**Computed effects of mutations in an antibody Fv against a nucleotidyltransferase domain protein**

The target is the polymerase beta nucleotidyltransferase domain-containing protein of Pyrobaculum aerophilum, and the binder is an antibody Fv.

Target sequence: MSLVEKLRQVDWGAVGARLVILHGSALWKASPRDIDLVIYTDRDVEEVMLNAMEAVENVAGLPADVYAFGDVNEINCVLFLQAVANGVLIYNDLKGREVLIRAINVCNDYIIMREKVEFTKKFIKGVLRRVTQ

Starting design, VH and VL: VH: EVQLQESGPSLVKPSQTLSLTCSVTGDSISSDQWSWIRKFPGNKLEYMGYIVFFGFTFYHPSLKSRISITRDTSKNQHYLQLSSVTTEDTATYYCANRFGDYWGEGTLVTVSA VL: DIVLTQSPATLSVTPGDSVSLSCRASQSVGSFLHWYQQKSHESPRLLIKYTSYRASGIPSRFSGSGSGTDFTLSINSVETEDFGMYFCQQNSNLIRTFGGGTKLEIK

Structure prediction before any mutation:
């Protein structure tokens, strides 16, 4: 039974997760040291992380490295978008799907805005250097 | 075993829309990523874009205004549309899965007046 | 986007030689660097995934190494079927890119 099949057998609703994405080295290593997950929950984040770690050890025999979030506005967008682009969807319910869609949109806007700010900072720094020399 | 096959026109006129289909046989991979890549004359590869679960797409910035990747999971097909083509879009077009394990045979598309 | 610079552009060798192909990234890609081979009239073939992991069915004479921005594909004792194009490709962010390629040709 594949890792993905094992993870999909977990009762993620009972864990408290509404969205679960597998990413990281377990997707390509024959003997990974741990299982990387991104989880959305509307419950207590730390409690759900511990539940998920226990569930993963039960079905896969490996520790889990869980990134969990409850608010799309506080999400680690670089980590999240990498998991979407290169990861495998393990579980979602209807709310989890809504949050996934919203998180992708929020994170794309955040990345675009961040890139514009960094360009402006570099441009302003270059102007100041020329003026003060 | 998973097999991919590109299909579509081999000749397209400038300013038209290039439309290609990737047909997948074997295992269903509806939650997997599917990609379009092209090879230019001169042996240069360009990763054009890809589609992930729930139909989200990510495109190379140079193509973002002209490219559309869609899918029909009931037919196990993925589609590429590239609008407003020029002779610089002449290339061999490939579809592939997200890990690059499975590639189509490629289809040469020539853009010529 | 992340630019991958491959060198040399062309590498001329005799079968049996051992060679190294370079790929340098404009910013760190971590371990998210892959190598493909493409022979004339064939589709690309995945050789090495995630810097150093050989894809299924790839001979042990192919190996990959590196990290961050500097990556190497090594071919120990080149065989006649190895001649062709070699590309690196990264997926460390949302925009996936290929290197410009190295042509491995018979001397």
């Amino acid at each position: 039974m594949s890792l993905v099949e094992k993870l999909r057998q977990v009762d993620w609703g009972a864990v408290g997760a509404r969205l679960v994405i597998l990413h990281g080295s377990a997707l390509w290593k024959a003997s990974p040291r741990d299982i990387d997950l991104v989880i959305y929950t509307d419950r207590d984040v730390e409690e759900v992380m511990l539940n998920a770690m226990e569930a993963v050890e039960n079905v896969a025999g490996l520790p889990a490295d869980v990134y969990a979030f409850g608010d799309v506005n506080e999400i680690n967008c670089v980590l999240f978008l990498q998991a979407v682009a290169n990861g495998v969807l393990i579980y979602n319910d209807l709310k989890g799907r809504e949050v996934l869609i919203r998180a992708i949109n929020v994170c794309n806007d955040y990345i675009i805005m961040r890139e514009k700010v960094e360009f402006t900072k570099k441009f302003i720094k270059g102007v100041l250097r020329r003026v003060t020399q | 075993e998973v097999q991919l096959q590109e299909s579509g026109p081999s000749l397209v006129k400038p300013s038209q829309t290039l439309s290609l289909t990737c047909s997948v046989t074997g295992d269903s991979i509806s939650s997997d990523q599917w990609s379009w890549i092209r090879k230019f004359p001169g042996n240069k590869l360009e990763y054009m874009g890809y589609i992930v679960f729930f139909g989200f797409t990510f495109y190379h910035p140079s193509l973002k205004s002209r490219i559309s990747i869609t899918r029909d999971t009931s037919k196990n097909q993925h589609y590429l549309q590239l609008s407003s083509v020029t002779t610089e879009d002449t290339a061999t077009y490939y579809c592939a899965n997200r890990f690059g394990d499975y590639w189509g045979e490629g289809t040469l598309v020539t853009v010529s007046a | 986007d992340i630019v991958l610079t491959q060198s040399p552009a062309t590498l001329s060798v005799t079968p049996g030689d051992s060679v190294s192909l370079s790929c340098r990234a404009s910013q760190s890609v971590g371990s998210f660097l892959h190598w493909y081979q493409q022979k004339s009239h064939e589709s690309p073939r995945l050789l090495i995934k995630y810097t150093s992991y050989r894809a299924s069915g790839i001979p042990s004479r192919f190996s990959g190494s590196g990290s961050g921005t500097d990556f190497t594909l090594s071919i120990n004792s080149v065989e006649t079927e190895d001649f062709g194009m070699y590309f690196c490709q990264q997926n460390s962010n949302l925009i996936r890119t290929f290197g410009g390629g190295t042509k491995l040709e018979i001397k």

Both the structures and the binding outcomes described here are computed, each design being judged from its predicted complex with the target, and nothing has been measured. Residues are numbered sequentially along each chain.

The first variant is VH Y50F + VL Y53L. In the starting design, VH Y50 lies against target A85, and VL Y53 covers target W28 and K29. The two mutations are predicted to leave the hold of the binder on the target much looser than in the starting design, which stays the running best. Neither new side chain can be placed reliably in the model, so the contacts do not show which mutation does the harm.

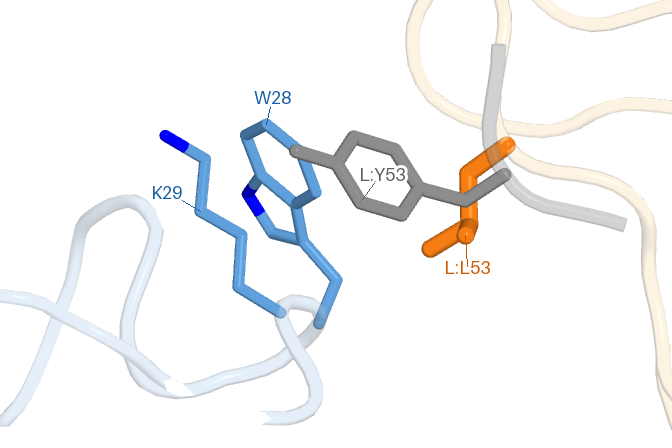
VL Y53L beside target W28 and K29, with the old side chain in gray, the new one in orange and the target's residues in blue. Throughout, dashed lines are the polar contacts of just the one model drawn; the text follows the consensus of the predictions, so the two can differ.

The second variant, VH F53I + VL Y50L, also starts from the original design. VH F53 sits among target V84, L89 and L100, while VL Y50 rests on target W28. If this pair is applied to the binder, binding is predicted to go down sharply, and the running best is unchanged. The model again gives no dependable placement for either residue. Both mutations replace an aromatic ring with a smaller aliphatic chain, which may be part of the reason.

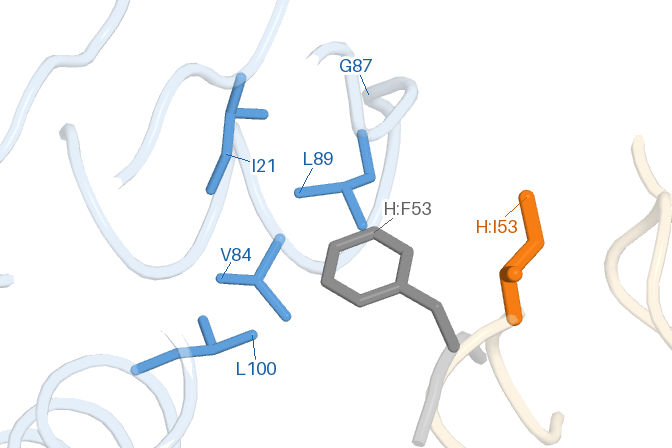
VH F53I near target I21, V84, L89 and L100.

The next variant combines VH S30D + F54V + R98N. S30 makes no steady contact with the target, F54 lies against target L89, N92, R97 and L100, and the R98 side chain hydrogen-bonds to the backbone of G87. With these three mutations, the binder is predicted to hold the target more firmly, and all three are carried forward. D30 forms a salt bridge with target R97, V54 contacts R97, L100 and I101, and the N98 side chain bonds to the backbone of A85. VH Q33 gains hydrogen bonds to the backbone of V84 and G87, and VH V52 now meets V84. In exchange, VH F58 leaves V84, and the backbone of VL N91 loses its bonds to Q82 and N86. One plausible factor is that valine, though smaller than phenylalanine, is still nonpolar and suits L100 and I101.

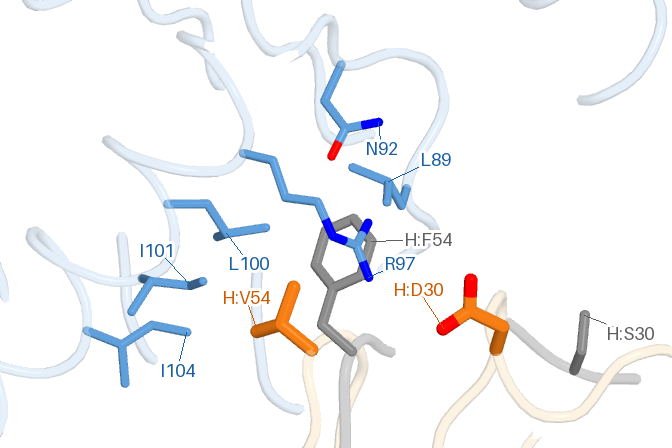
VH S30D and F54V near target R97, L100 and I101.

VL V29I + N93S is then applied to the running best. V29 has no steady contact with the target, and N93 only grazes target Q82. The call, as a prediction, is better, so both mutations join the running best. Neither I29 nor S93 makes a steady contact, however, and the listed contacts do not explain the gain.

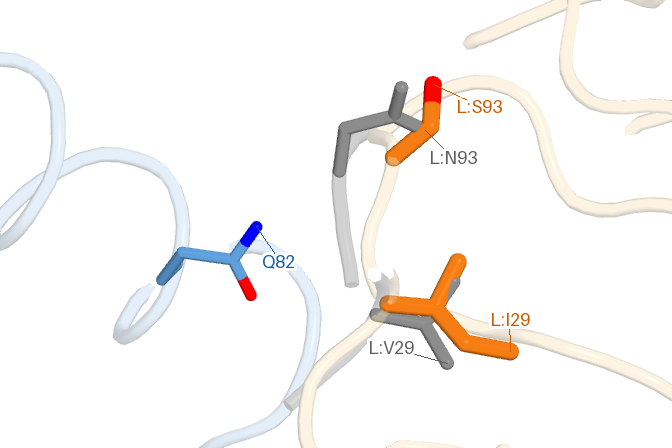
VL V29I and N93S, with target Q82.

The next variant is VH N98G + VL Y53M. In the running best, VH N98 lightly touches target A85 and N86, and VL Y53 still covers W28 and K29. Checked in silico, the pair looks like a binder downgrade, and neither mutation is kept. M53 stays against W28 and K29, whereas G98 touches nothing steadily. Glycine has no side chain with which to replace the polar contact at 98, which may contribute to the predicted loss.

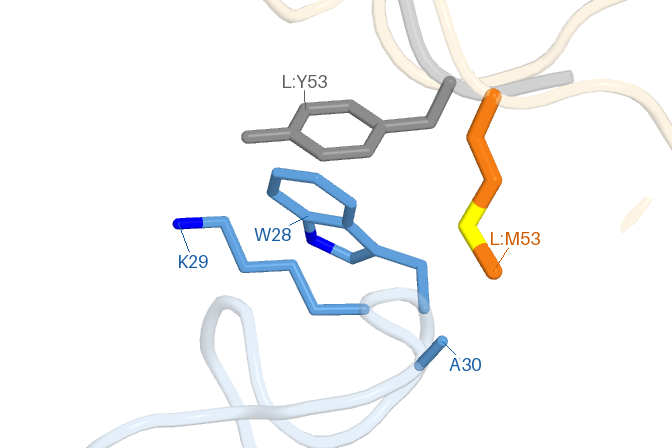
VL Y53M beside target W28 and K29.

VH S31H + VL Y53R changes one residue in each chain. The S31 side chain hydrogen-bonds to target R8, and its backbone bonds to the backbone of L89; VL Y53 again lies over W28 and K29. The variant is predicted to be strongly affinity-lowering, and the running best stands. H31 has no steady contact, and R53 keeps only W28. At position 53, the mutation gives up an aromatic ring and brings a positive charge close to K29, a likely source of repulsion.

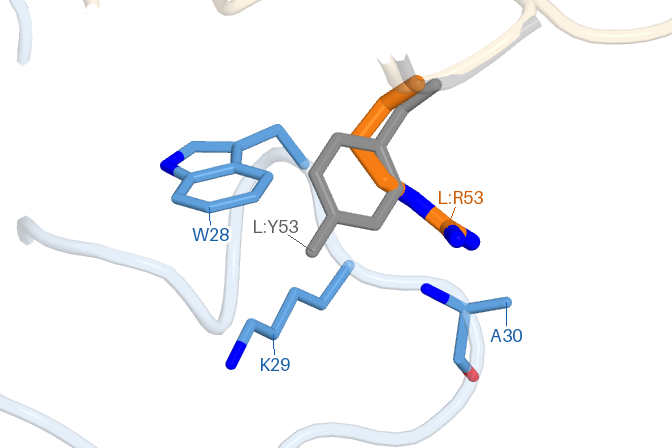
VL Y53R beside target W28 and K29.

VH F53V + VL R96Y follows. In the running best, F53 packs among target I21, V84 and L89, while the R96 side chain hydrogen-bonds to the backbone of A85 and to N86. These mutations are predicted to leave the binder's hold on the target far looser than that of the running best, and both are dropped. V53 merely brushes V84 and L100. Y96 keeps its bond to N86 but loses the one to A85, and VH F99 gains contact with N86. The smaller valine probably fills less of the nonpolar pocket.

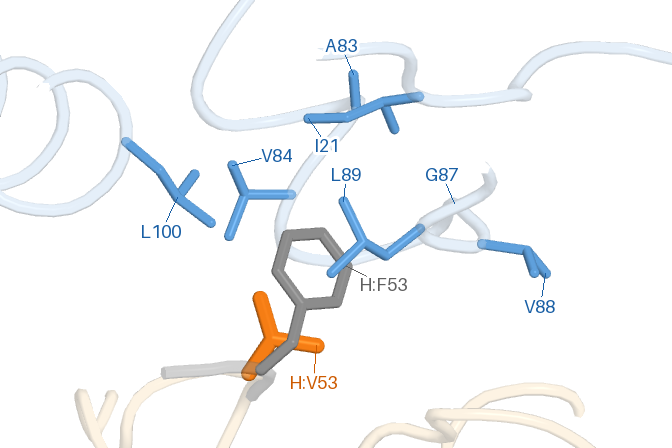
VH F53V near target I21, V84, L89 and L100.

The next variant joins VH V52D + VL Y50I + Y53R. V52 lies against target V84, and the two VL tyrosines frame W28, with Y53 also reaching K29. If the three mutations are applied to the binder, binding is predicted to fall heavily, and the running best does not change. None of the new residues settles into a trustworthy position. Aspartate places a charge where a nonpolar residue had met nonpolar V84, which may be one cause among several.

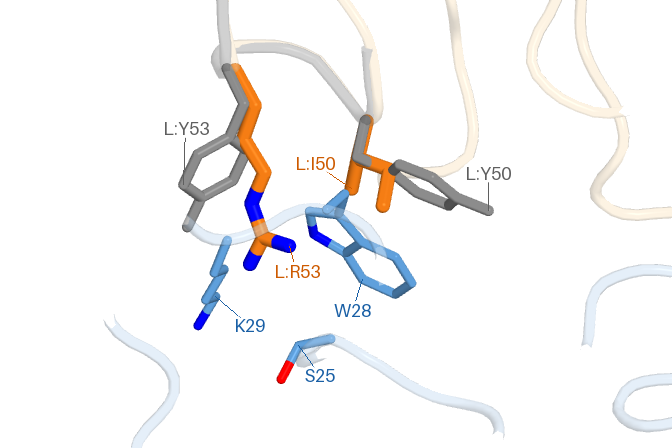
VL Y50I and Y53R near target W28 and K29, with the variant laid onto the earlier design's pose.

VH S31N + F53L + VL L94F is tried next. S31 bonds to target R8 and L89 as before, F53 contacts I21, V84 and L89, and VL L94 rests on L81. With these mutations, the binder is predicted to hold the target much less firmly, so the running best is retained. F94 broadens its contact to L81, Q82 and I111, and VH F99 reaches N86, but N31 only skims R8 and L53 keeps L89 alone. The added contact at VL 94 apparently does not make up for the losses in VH.

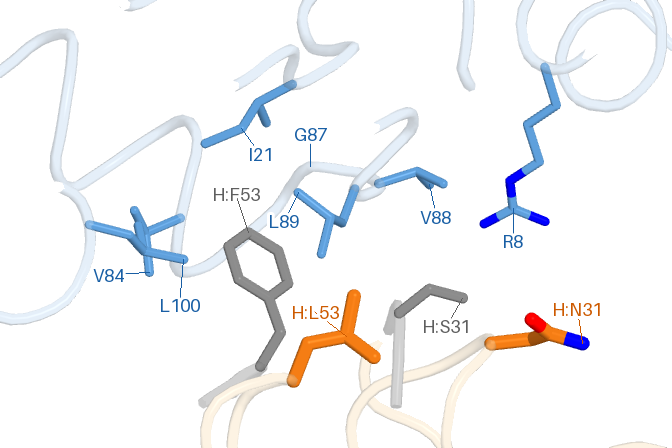
VH S31N and F53L near target R8, I21, V84 and L89.

VH F53L + VL R96Y pairs two substitutions already seen in other combinations. The old residues are F53, set among I21, V84 and L89, and R96, bonded to the backbone of A85 and to N86. The call, as a prediction, is much worse, and neither mutation is kept. The model does not fix either new side chain with confidence, so the contacts cannot divide the loss between them.

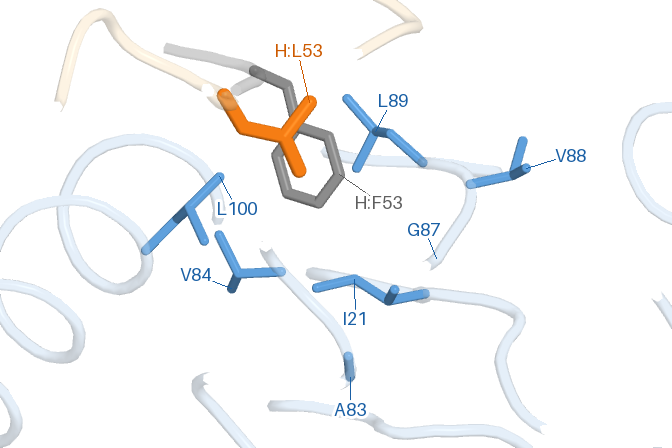
VH F53L near target I21, V84, L89 and L100.

VH D30N + N98Q revisits two positions that were changed earlier. In the running best, D30 only grazes target L89 and R97, and N98 lightly touches A85 and N86. Checked in silico, the pair looks like a binder upgrade, and both mutations are carried forward. N30 has no steady contact, but the Q98 side chain hydrogen-bonds to the backbone of G87, and the backbone of VH I29 gains a bond to R8. Glutamine's longer amide side chain may simply reach the target better than asparagine's.

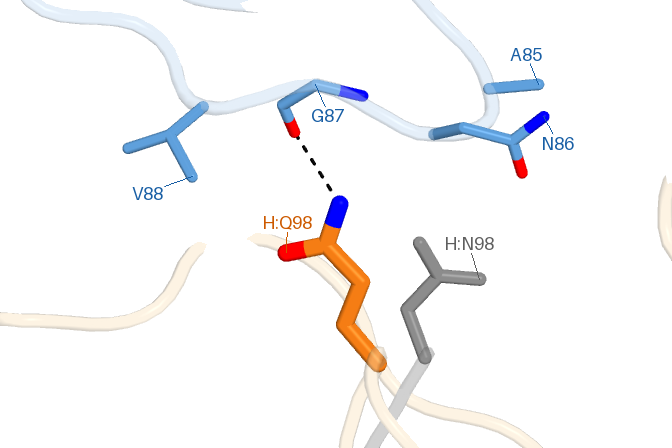
VH N98Q near target A85, N86 and G87.

VL N91T + R96M alters two neighbors in the interface. N91 hydrogen-bonds to target N86 through both backbone and side chain and also packs against it, while the R96 side chain bonds to the backbone of A85 and to N86. The variant is predicted to be severely affinity-lowering, and the running best stays in place. T91 retains both hydrogen bonds but not the packing, and M96 merely lies against A85. Methionine is a poor hydrogen-bonding partner, so the loss of R96's polar contacts is a likely contributor.

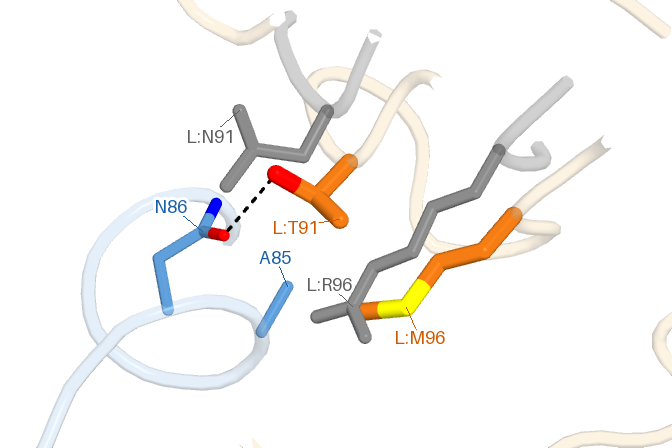
VL N91T and R96M near target A85 and N86.

The next variant is VH I29S + F53G + VL K49Q. The I29 backbone bonds to target R8, F53 now touches I21, V84, V88, L89 and L100, and VL K49 lies against W28. The three mutations are predicted to leave the binder's hold looser than that of the running best, and none is adopted. S29 and Q49 keep their predecessors' contacts, but G53 has none, and VH V52 loses V84. Removing the whole side chain at 53 probably strips away much nonpolar contact.

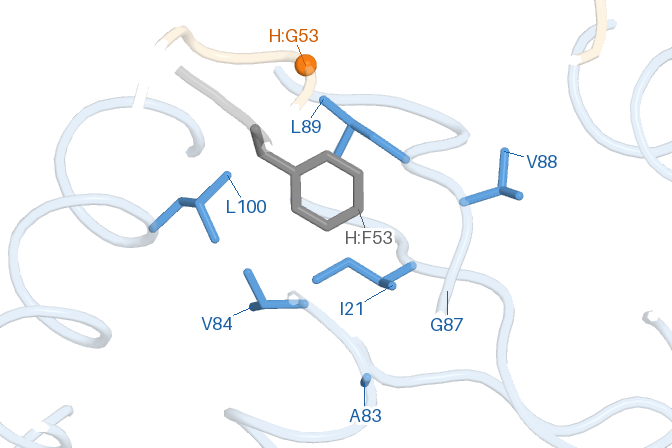
VH F53G near target I21, V84, V88, L89 and L100.

VH N30T + Q98R + VL S31N comes next. Neither N30 nor VL S31 has a steady contact, and the Q98 side chain bonds to the backbone of G87. If these mutations are applied to the binder, binding is predicted to go down, and the running best is kept. R98 bonds to the backbone of both A85 and G87, and VL N31 grazes W28, while T30 touches nothing steadily. Meanwhile, the VH I29 backbone loses its bond to R8, and VH Q33 loses its bond to G87. These losses elsewhere may outweigh the extra bond at 98.

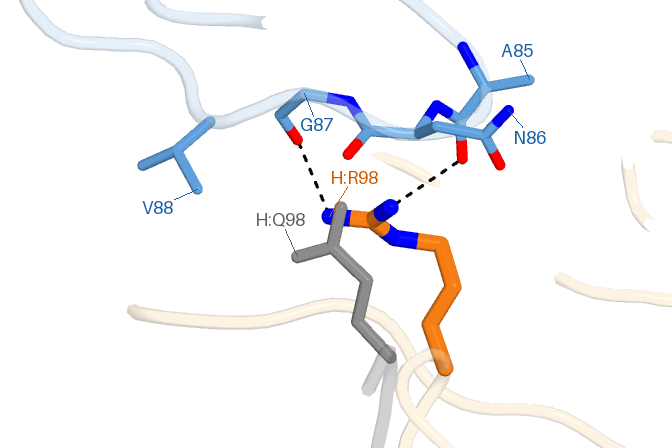
VH Q98R near target A85, N86 and G87.

VH Y50R + F53G + VL F32L is also built on the running best. VH Y50 rests on A85, F53 fills the pocket formed by I21, V84, V88, L89 and L100, and VL F32 has no steady contact. With these mutations, the binder is predicted to hold the target far less firmly, and they are not kept. No new residue has a reliable placement. Losing the phenylalanine ring at 53 is a plausible part of the damage, but the share of each mutation remains unknown.

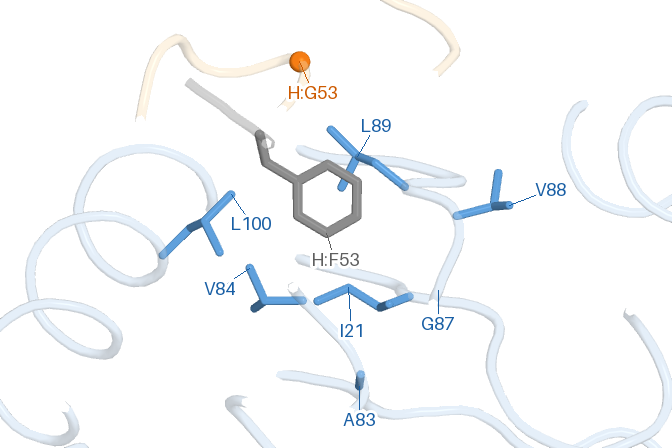
VH F53G near target I21, V84, V88, L89 and L100, with the variant laid onto the earlier design's pose.

The overall best is therefore the design carrying VH S30N + F54V + R98Q and VL V29I + N93S, which is predicted to bind far better than the starting design.

Final design, VH and VL: VH: EVQLQESGPSLVKPSQTLSLTCSVTGDSINSDQWSWIRKFPGNKLEYMGYIVFVGFTFYHPSLKSRISITRDTSKNQHYLQLSSVTTEDTATYYCANQFGDYWGEGTLVTVSA VL: DIVLTQSPATLSVTPGDSVSLSCRASQSIGSFLHWYQQKSHESPRLLIKYTSYRASGIPSRFSGSGSGTDFTLSINSVETEDFGMYFCQQNSSLIRTFGGGTKLEIK

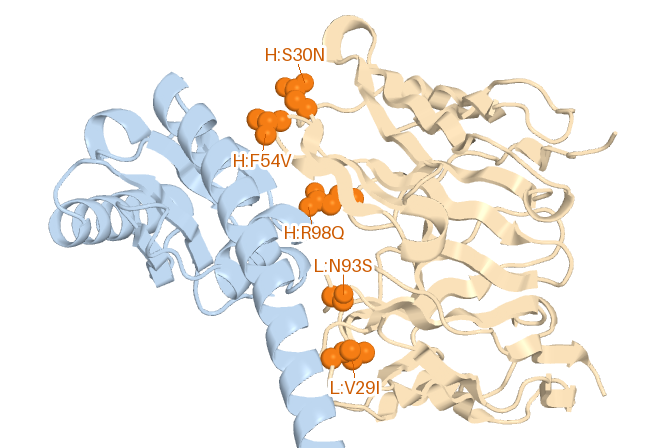
The whole final complex, with the target in pale blue, the binder in pale orange and the side chains that differ from the start as orange spheres.

Taken together, the predictions favor a binder that fills the target's nonpolar surface from VH and secures its edges with aromatic and polar residues. Every variant combines mutations, so these lessons concern positions and remain tentative about single substitutions. VH 53 is the most consistent: phenylalanine meets I21, V84, V88, L89 and L100, and every variant with isoleucine, valine, leucine or glycine there is predicted to be worse. Small nonpolar residues appear to suit VH 52, beside V84, and VH 54, beside L100 and I101; a charge at 52 is best avoided. Tyrosine is favored at VH 50, against A85, and at VL 50 and 53, around W28 and K29. At VL 53, even methionine, which keeps the same contacts, appears only in a weaker variant.

Polar side chains matter where the target offers hydrogen-bonding groups. The predictions favor VH Q33 and Q98 for the backbone around V84 to G87, and VL N91 and R96 for A85 and N86. Serine is the safer choice at VH 31, since both variants that replace it fare much worse. VH 30 tolerates a change from aspartate to asparagine within an improved pair, so a charge there does not seem essential. The gain that accompanies VL V29I + N93S has no visible contact to explain it and offers no general rule.